A nanobody against the BppU N-terminal domain

The surface this nanobody covers on its target, a bacterial BppU N-terminal domain-containing protein, is made of hydrophobic strand residues and neighbouring loops, bordered by charged side chains. All structures and binding changes described here are computed predictions, not observations.

The target sequence is MADTIRLVKGDAKPVVILTLTDESTDSALDVSPSGTTVSVRFRKANTDTLLSTINCTNVTNGTDGKVQFDFSGGILDNVDAGQYEGEVVVTTSGAGTQTVYELLSFRVRDNLT

The starting nanobody is QVQLQESGGGLVQAGGSLRLSCAASGRTFRLNVMGWFRQAPGKEREFVAAVSLIGGSTYYADSVKGRFTISRDNAKNTVFLQMNSLKPEDTAVYYCAGQRFDIFNYDEEDYDYWGKGTQVTVSS

Predicted complex (target, then binder):
């Protein structure tokens, strides 16, 4: 699987940049409007337990759909090696609507101290 | 969907130079990194060079540092690999590759899109 992001237990990195797609226009999703949030719901694969909701920030002004996140705040401190997933969620203020946009795949390994 | 197409390969004498090009088409707005890998007959594919399409940071394998230069056309989704001081051991199929994520790894597992490759042959 060429789209699995490799992680190291205990790291706050990598910084991951992803590009959100607007399927209706076949182009980047504009996330610049006020009240738009992008998050990644991080969990171990094949479990129902949410480990973290990771907030994304815009890489530029948001019109290019490029957002970034990392694993700061100790997200990877107490995870086991194995497969993980992230649901990318775009939330529109005032509408209460959440859109599950994309499922990210991760592989965590132990650090090699 | 992103398609990558290499060009510029060929036969060149040792000490010579060659410039490879890679053009991206399709949903190119999804790309954040473009780069090159190479595979010689009977060997594993290895990292050569990469450039971040946000910010422009460049990365090189140790074996090519100082001889190869990766660059991009800011107005187009095209990257170039200028290969100088070529050696017979640089002979390989060179593949263009692209990432949806900007993860600065030298590992091919981080790359989502691949070209078909272009042959570079360096004769002595």
């Amino acid at each position: 699987m060429a789209d699995t992001i490799r992680l190291v237990k205990g790291d706050a990195k990598p910084v991951v940049i992803l590009t959100l797609t607007d399927e209706s226009t076949d182009s980047a999703l504009d996330v610049s409007p006020s009240g738009t949030t992008v998050s990644v719901r991080f969990r171990k694969a094949n479990t129902d337990t949410l480990l973290s909701t990771i907030n994304c920030t815009n890489v530029t002004n948001g019109t290019d759909g490029k957002v970034q996140f990392d694993f700061s705040g100790g997200i990877l401190d107490n995870v086991d090696a194995g497969q993980y997933e992230g649901e990318v969620v775009v939330t529109t203020s005032g509408a209460g609507t959440q859109t599950v946009y994309e499922l990210l795949s991760f592989r965590v390994r132990d650090n090699l101290t | 969907q992103v398609q990558l197409q290499e060009s510029g390969g060929g036969l060149v004498q040792a000490g010579g130079s060659l410039r490879l090009s890679c053009a991206a088409s399709g949903r190119t707005f999804r790309l954040n990194v473009m780069g090159w890998f190479r595979q010689a007959p009977g060997k594993e594919r290895e990292f050569v060079a990469a450039v971040s399409l946000i910010g422009g940071s460049t990365y090189y394998a140790d074996s090519v540092k100082g001889r190869f230069t990766i660059s991009r056309d800011n107005a187009k989704n095209t990257v170039f690999l200028q290969m100088n001081s070529l050696k017979p051991e640089d002979t390989a199929v060179y593949y263009c590759a692209g990432q949806r994520f900007d993860i600065f790894n030298y590992d091919e597992e981080d790359y989502d899109y691949w070209g078909k490759g272009t042959q570079v042959t360096v004769s002595s």

Numbering is sequential along each chain, with no antibody scheme. Each mutant is built on and compared with the baseline, the best design so far. Changes are always in the binder.

The first mutant combines L31V and Y111V. In CDR1, the backbone of L31 hydrogen-bonds to target K66, while Y111 in CDR3 grazes target A2. Its affinity is estimated to be far lower than the baseline's, and no reliable pose emerges. Such light contacts do not explain the loss, though both side chains may support loop shape.

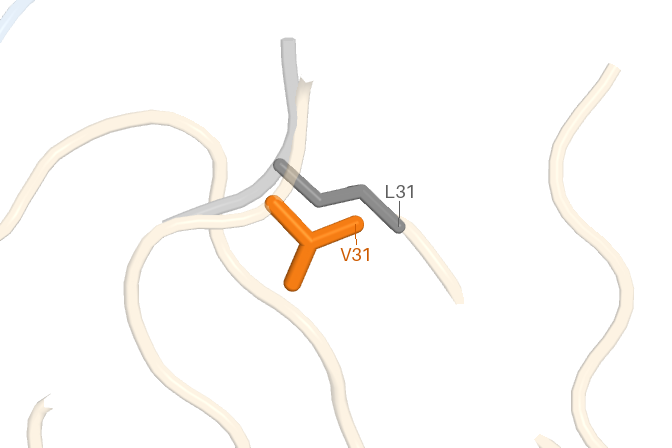
L31V, with no target residue near enough to draw; close-ups show old side chains gray, new ones orange and target residues blue. Throughout, dashed lines are the polar contacts of just the one model drawn; the discussion ignores those that don't recur across predictions.

I54D and D102L alter a CDR2 residue resting on target V59 and K66 and a CDR3 residue lying against target I17. The pair seems to disfavor complex formation strongly in the model, leaving the placement uncertain. A charge beside a valine could be costly, as could losing the aspartate's polarity.

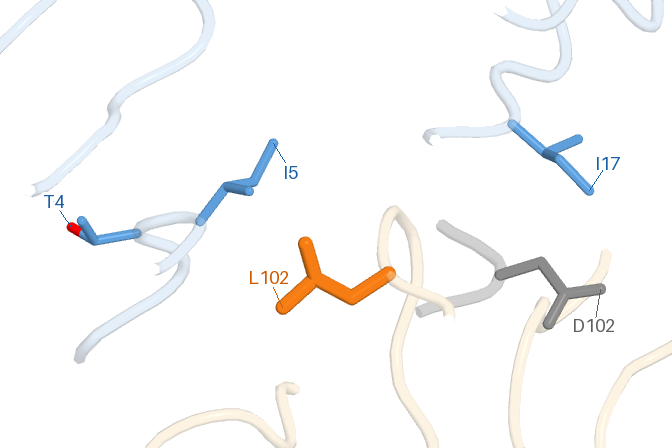
D102L with target T4, I5 and I17.

Next come N32R, D102Y and D107N. N32 touches target I17 and hydrogen-bonds to target K66, D102 also touches that isoleucine, and D107 pairs with target R6. Predicted binding appears greatly diminished, with no dependable pose. Plausibly, arginine is unwelcome beside a lysine, and asparagine cannot replace the salt bridge.

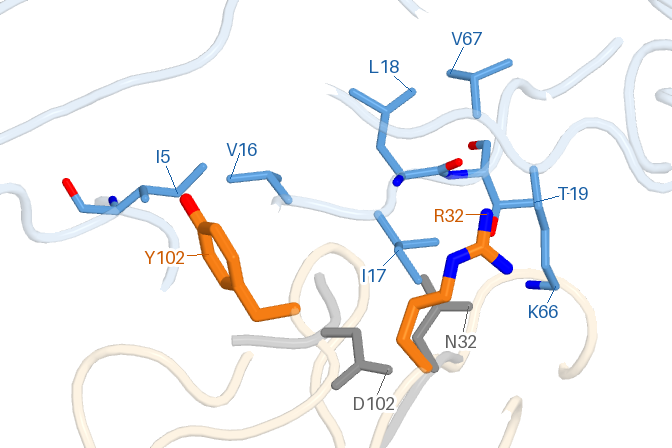
N32R and D102Y, overlaid on the baseline pose, with target I17, T19 and K66.

F101Y, N105S and D107M change a phenylalanine nestled among target I5, V16, L18 and L104, an asparagine without lasting contact, and the partner of target R6. Affinity is estimated to fall far below the baseline's, and the complex is poorly defined. A hydroxyl in a hydrophobic patch or the missing charge could be responsible.

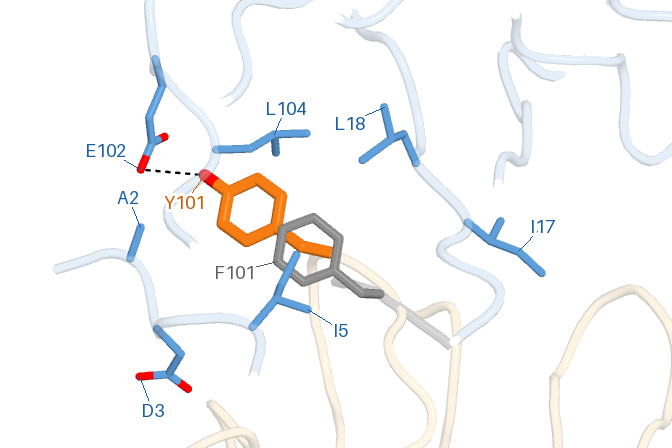
F101Y with target I5, L18 and L104.

F29W is paired with I54V. F29 lies across target T19, T21, D26, S27 and A28, its backbone bonded to target K66, while I54 meets target V59 and K66. These changes seem to favor complex formation in the model, and the mutant becomes the baseline. W29 keeps the old contacts and adds hydrogen bonds to target T21 and, through its backbone, target T19. V54 trades target V59 for I17, which binder N32 no longer touches. The indole, broad and able to donate a hydrogen bond, probably suits this polar loop, although the valine may share the credit.

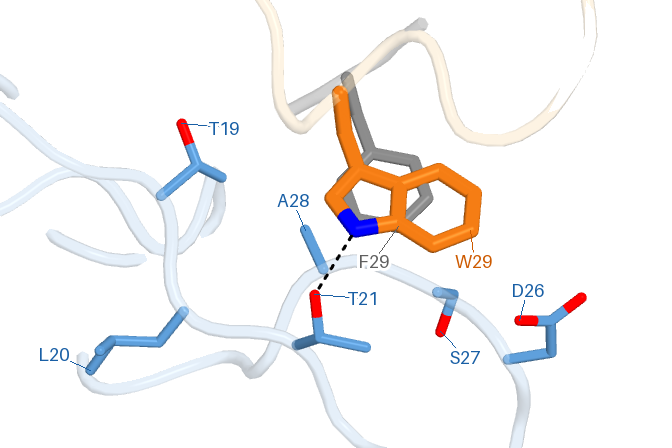
F29W with target T19, T21, D26, S27 and A28.

R27K and D107Y alter salt-bridging residues, R27 pairing with target E23 and D26, and D107 with target R6. In their presence, modelled binding appears sharply diminished and no convincing pose is found. Lysine keeps the charge but lacks arginine's forked hydrogen-bonding group, while tyrosine gives up the charge altogether.

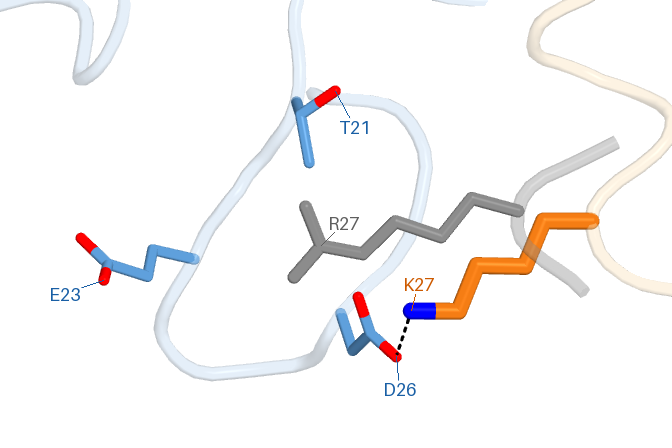
R27K with target T21, E23 and D26.

W29L, D102L and I103T replace the indole on the target's T19–A28 stretch, an aspartate bonded backbone to backbone with target I17, and an isoleucine against target I5, P14 and V16. The estimated affinity is much lower than the baseline's, with no settled placement. Smaller side chains at 29 and 103 presumably sacrifice packing in both loops.

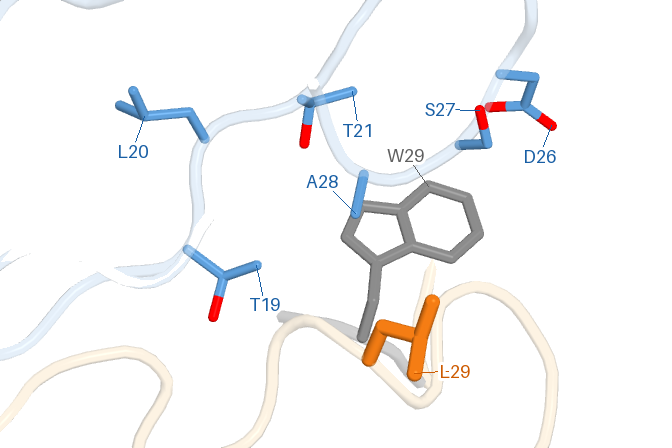
W29L, overlaid on the baseline pose, with target T19, T21 and A28.

R100Y and F101T affect neighbours in CDR3, one salt-bridged to target E102, the other set among target I5, V16, L18 and L104. Complex formation is predicted to be heavily disfavored, and the pose is unresolved. Tyrosine cannot form the ion pair, and threonine is probably too small and polar for the patch.

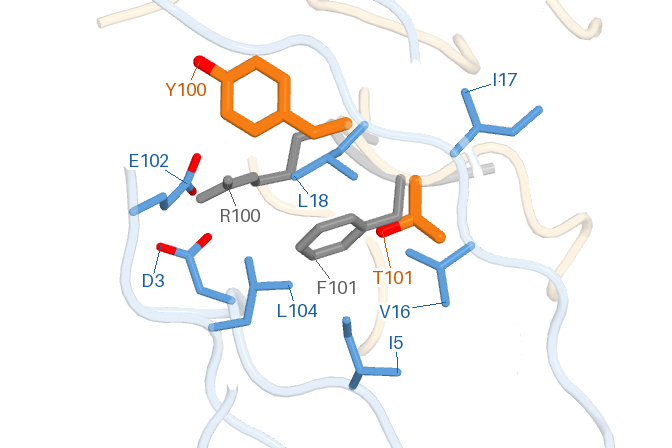
R100Y and F101T, overlaid on the baseline pose, with target I5, L18 and E102.

R30K and N32P fall in CDR1, where R30 engages target T21 and E102, and N32 hydrogen-bonds to target T19 and K66. Computed binding appears much diminished, without a trustworthy pose. Proline removes the amide side chain and may distort the loop, though the shorter lysine could also contribute.

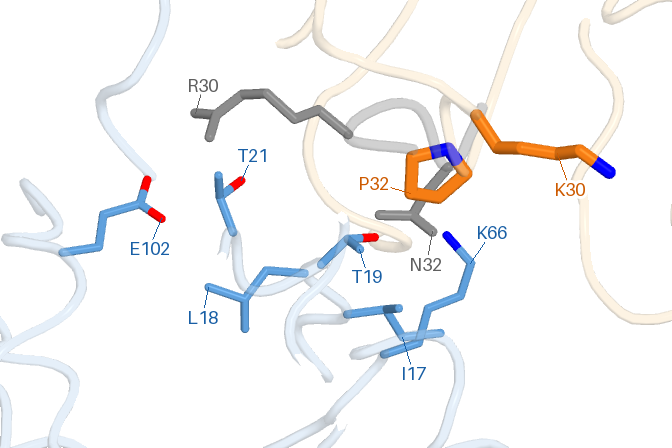
R30K and N32P, overlaid on the baseline pose, with target T19, K66 and E102.

R27L and W29F change the partner of target E23 and D26 and the indole bonded to target T21. Affinity is estimated to be far below the baseline's, and the model cannot place the binder securely. Since the starting design adopts a pose with F29, suspicion falls more on the lost salt bridges.

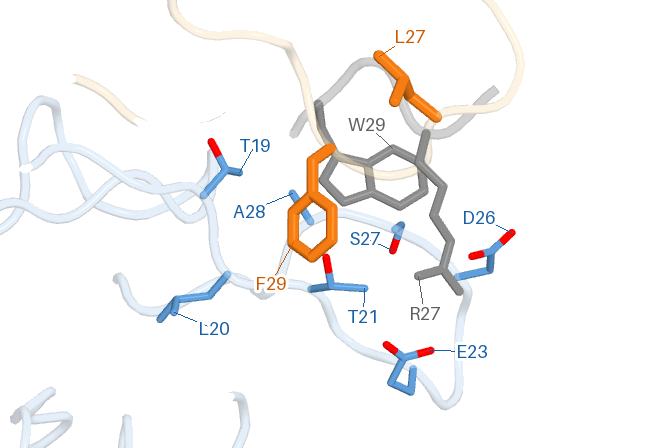
R27L and W29F, overlaid on the baseline pose, with target T21, E23 and D26.

D102S, F104Y and Y111M alter CDR3 residues that touch target I17, P14 and, faintly, A2, respectively. The set seems to disfavor complex formation in the model. S102 still meets target I17 but loses the backbone hydrogen bond, Y104 shifts to target K13, and M111 remains marginal. Binder I103 also leaves target I5, and W29 stops packing against target T21, suggesting a looser fit overall.

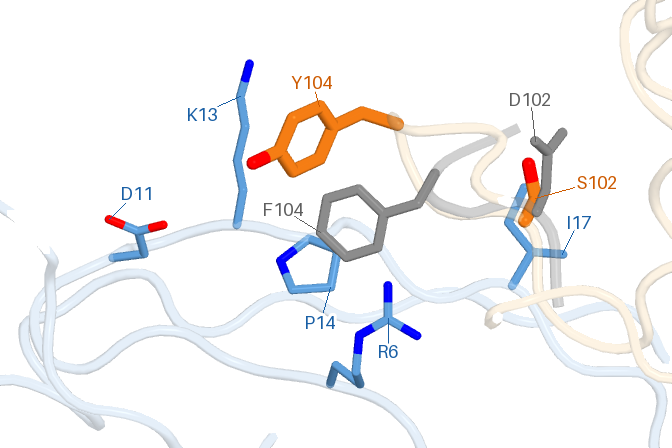
D102S and F104Y with target K13, P14 and I17.

N32V, F101M and E109R replace the hydrogen-bond partner of target T19 and K66, the ring in the hydrophobic patch, and a glutamate now paired with target R6. Predicted binding appears diminished. V32 merely touches target I17, M101 reaches only target I5 and L18, and R109 sits against the like-charged target R6. Binder R27 and W29 also lose polar contacts. Thinner packing and repulsion are both plausible causes.

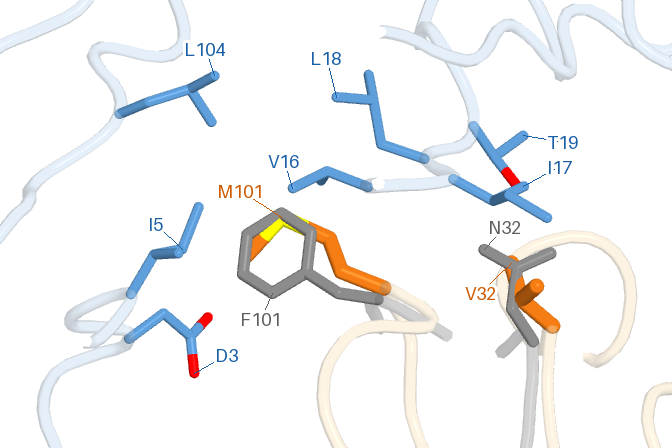
N32V and F101M with target I5, I17, L18 and T19.

I103L, D110Q and D112S all lie in CDR3. I103 contacts target I5, P14 and V16, D110 pairs with target R6, and D112 sits near the like-charged target D3. Affinity is estimated to be higher than the baseline's, and all the changes are carried forward. L103 keeps the same partners, Q110 hydrogen-bonds to the backbone of target T4, and S112 to target D3. Binder F101 gains contact with target D3 and a backbone bond to target I17, although binder R30 loses its salt bridge. Replacing repulsion with a hydrogen bond at 112 is an attractive explanation, but that change is not tested alone.

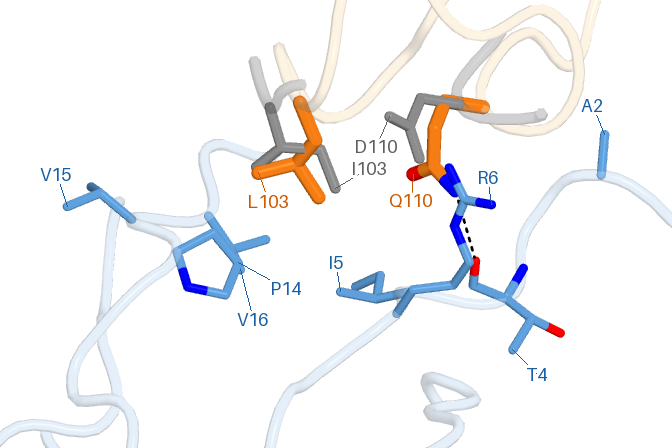
I103L and D110Q with target T4, I5, R6, P14 and V16.

R30Y, F101L and L103M alter an arginine that now only brushes target T19 and T21, and the residues covering the hydrophobic patch around target I5 and V16. The model suggests that they strongly disfavor complex formation and offers no firm pose. Leucine and methionine are hydrophobic too, so shape may matter as much as hydrophobicity.

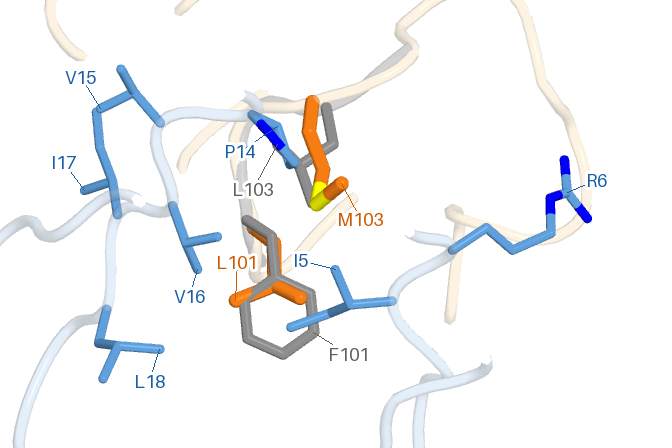
F101L and L103M with target I5, P14, V16 and L18.

N32D and F101L change an amide bonded to target K66 and the ring contacting target D3, I5, V16, L18 and L104. Modelled binding appears greatly diminished, and the placement is again doubtful. Aspartate might have paired with the lysine, but any such gain does not rescue a mutant lacking the aromatic ring.

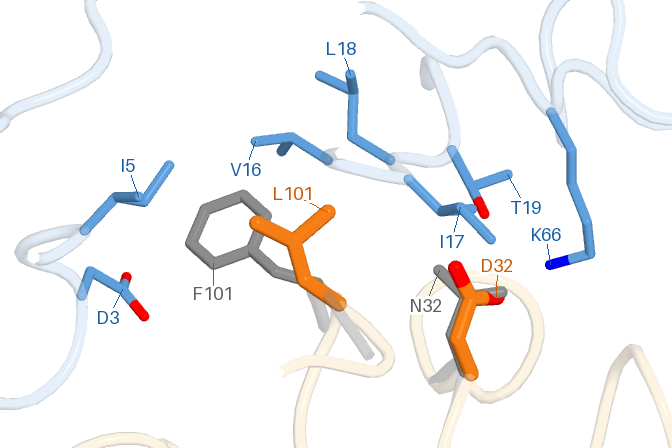
N32D and F101L, overlaid on the baseline pose, with target I5, L18 and K66.

L103I and Q110S revisit the leucine on target I5, P14 and V16 and the glutamine bonded to target T4. The estimated affinity exceeds the baseline's, making this the new baseline. The restored I103 has the same partners, S110 hydrogen-bonds to target R6, and binder F104 gains packing against target R6 and P14. The short serine may let the loop settle around the arginine, though isoleucine's shape could also help.

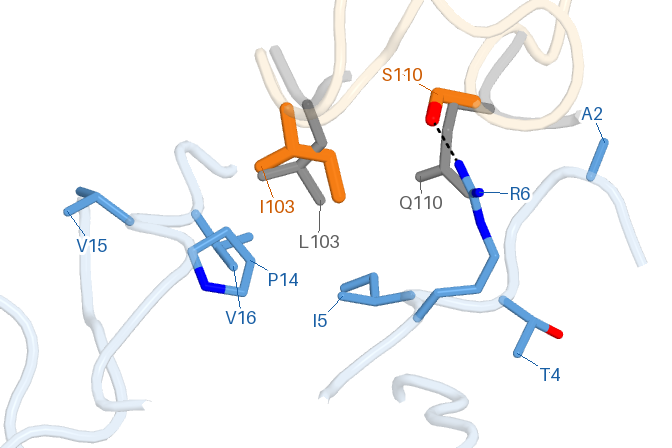
L103I and Q110S with target I5, R6, P14 and V16.

W29Q and Y111P replace the indole spanning the target's T19–A28 stretch and the tyrosine skimming target A2. Complex formation is predicted to be strongly disfavored, with no credible pose. Glutamine can hydrogen-bond but offers no broad flat face, and proline may bend CDR3 out of shape.

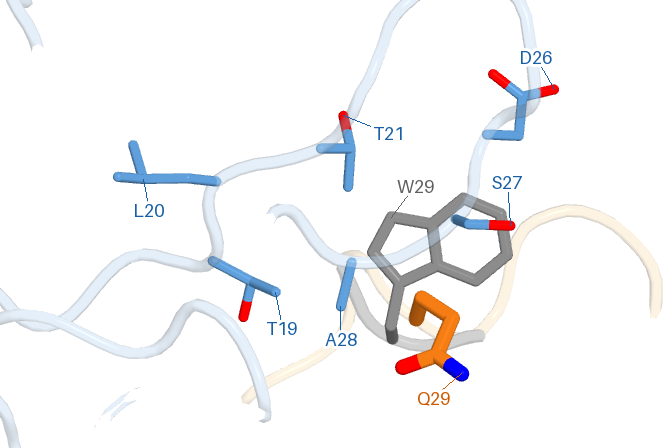
W29Q with target T19, T21, D26 and A28.

L31M, F101Y and D107Y alter a slight contact with target K66, the ring on the hydrophobic patch, and a salt bridge to target R6. Computed binding appears much diminished. M31 remains peripheral, and Y101 keeps the ring's contacts while adding target L18. Y107, however, scarcely reaches target R6, which binder F104 and S110 also release, and binder V54 leaves target I17. The unravelling around the arginine points toward D107Y, although burying a hydroxyl at 101 may carry its own cost.

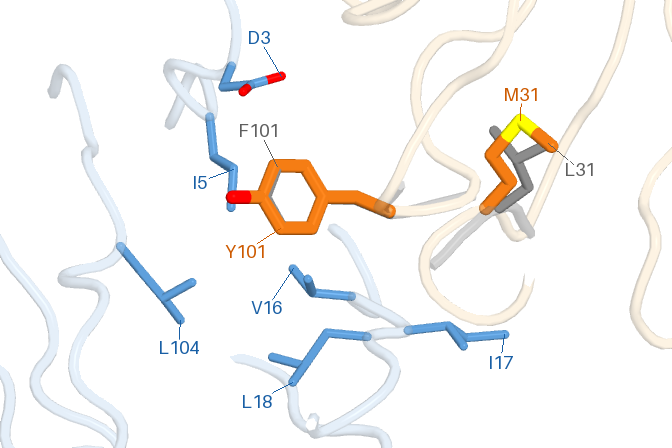
L31M and F101Y with target I5, V16, L18 and L104.

R27H, W29Y and F104M change the partner of target E23 and D26, the indole over the adjoining loop, and a ring against target R6 and P14. Affinity is estimated to be far lower than the baseline's. H27 touches and hydrogen-bonds to target D26 but forms no salt bridge. Y29 bonds to the backbone of target D26 and S27, yet loses packing on target T19 and the bond to target T21. M104 makes no lasting contact, and binder S110 releases target R6. Small gains elsewhere apparently cannot offset these losses.

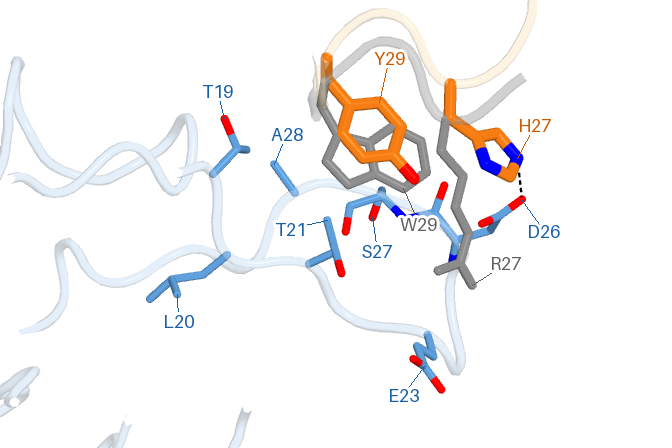
R27H and W29Y with target T19, T21, E23, D26 and S27.

The best design overall is the L103I and Q110S mutant, which differs from the start by F29W, I54V, D110S and D112S. It has a confidently modelled interface and is predicted to bind far better than the starting nanobody.

Its sequence is QVQLQESGGGLVQAGGSLRLSCAASGRTWRLNVMGWFRQAPGKEREFVAAVSLVGGSTYYADSVKGRFTISRDNAKNTVFLQMNSLKPEDTAVYYCAGQRFDIFNYDEESYSYWGKGTQVTVSS

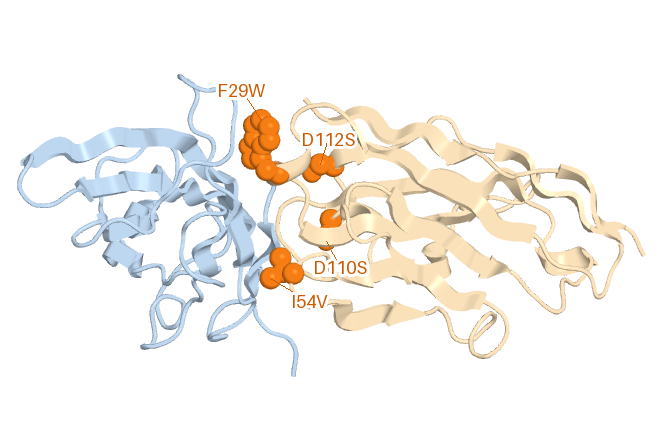
The final complex, with the target pale blue, the binder pale orange and side chains that differ from the start as orange spheres.

Because every mutant combines changes, preferences at single positions remain inferences. The predictions favor a hydrophobic centre, with binder F101 and I103 covering the patch around target I5 and V16, and F104 against target R6 and P14. In CDR1 they favor tryptophan at 29 across the target's T19–A28 stretch and asparagine at 32 bonded to target T19 and K66, supported by valine at 54 in CDR2. Around the rim they favor complementary charge: binder R27 for target E23 and D26, binder R30 and R100 for target E102, and binder D107 for target R6. Binder D102 is best retained against target I17, whereas serines at 110 and 112 together outperform the original aspartates, hydrogen-bonding to target R6 and D3. The predictions argue against smaller or non-aromatic side chains at 29 and 101, prolines at 32 and 111, giving up the charge at 27 or 107, and placing like charges beside target D3 or R6.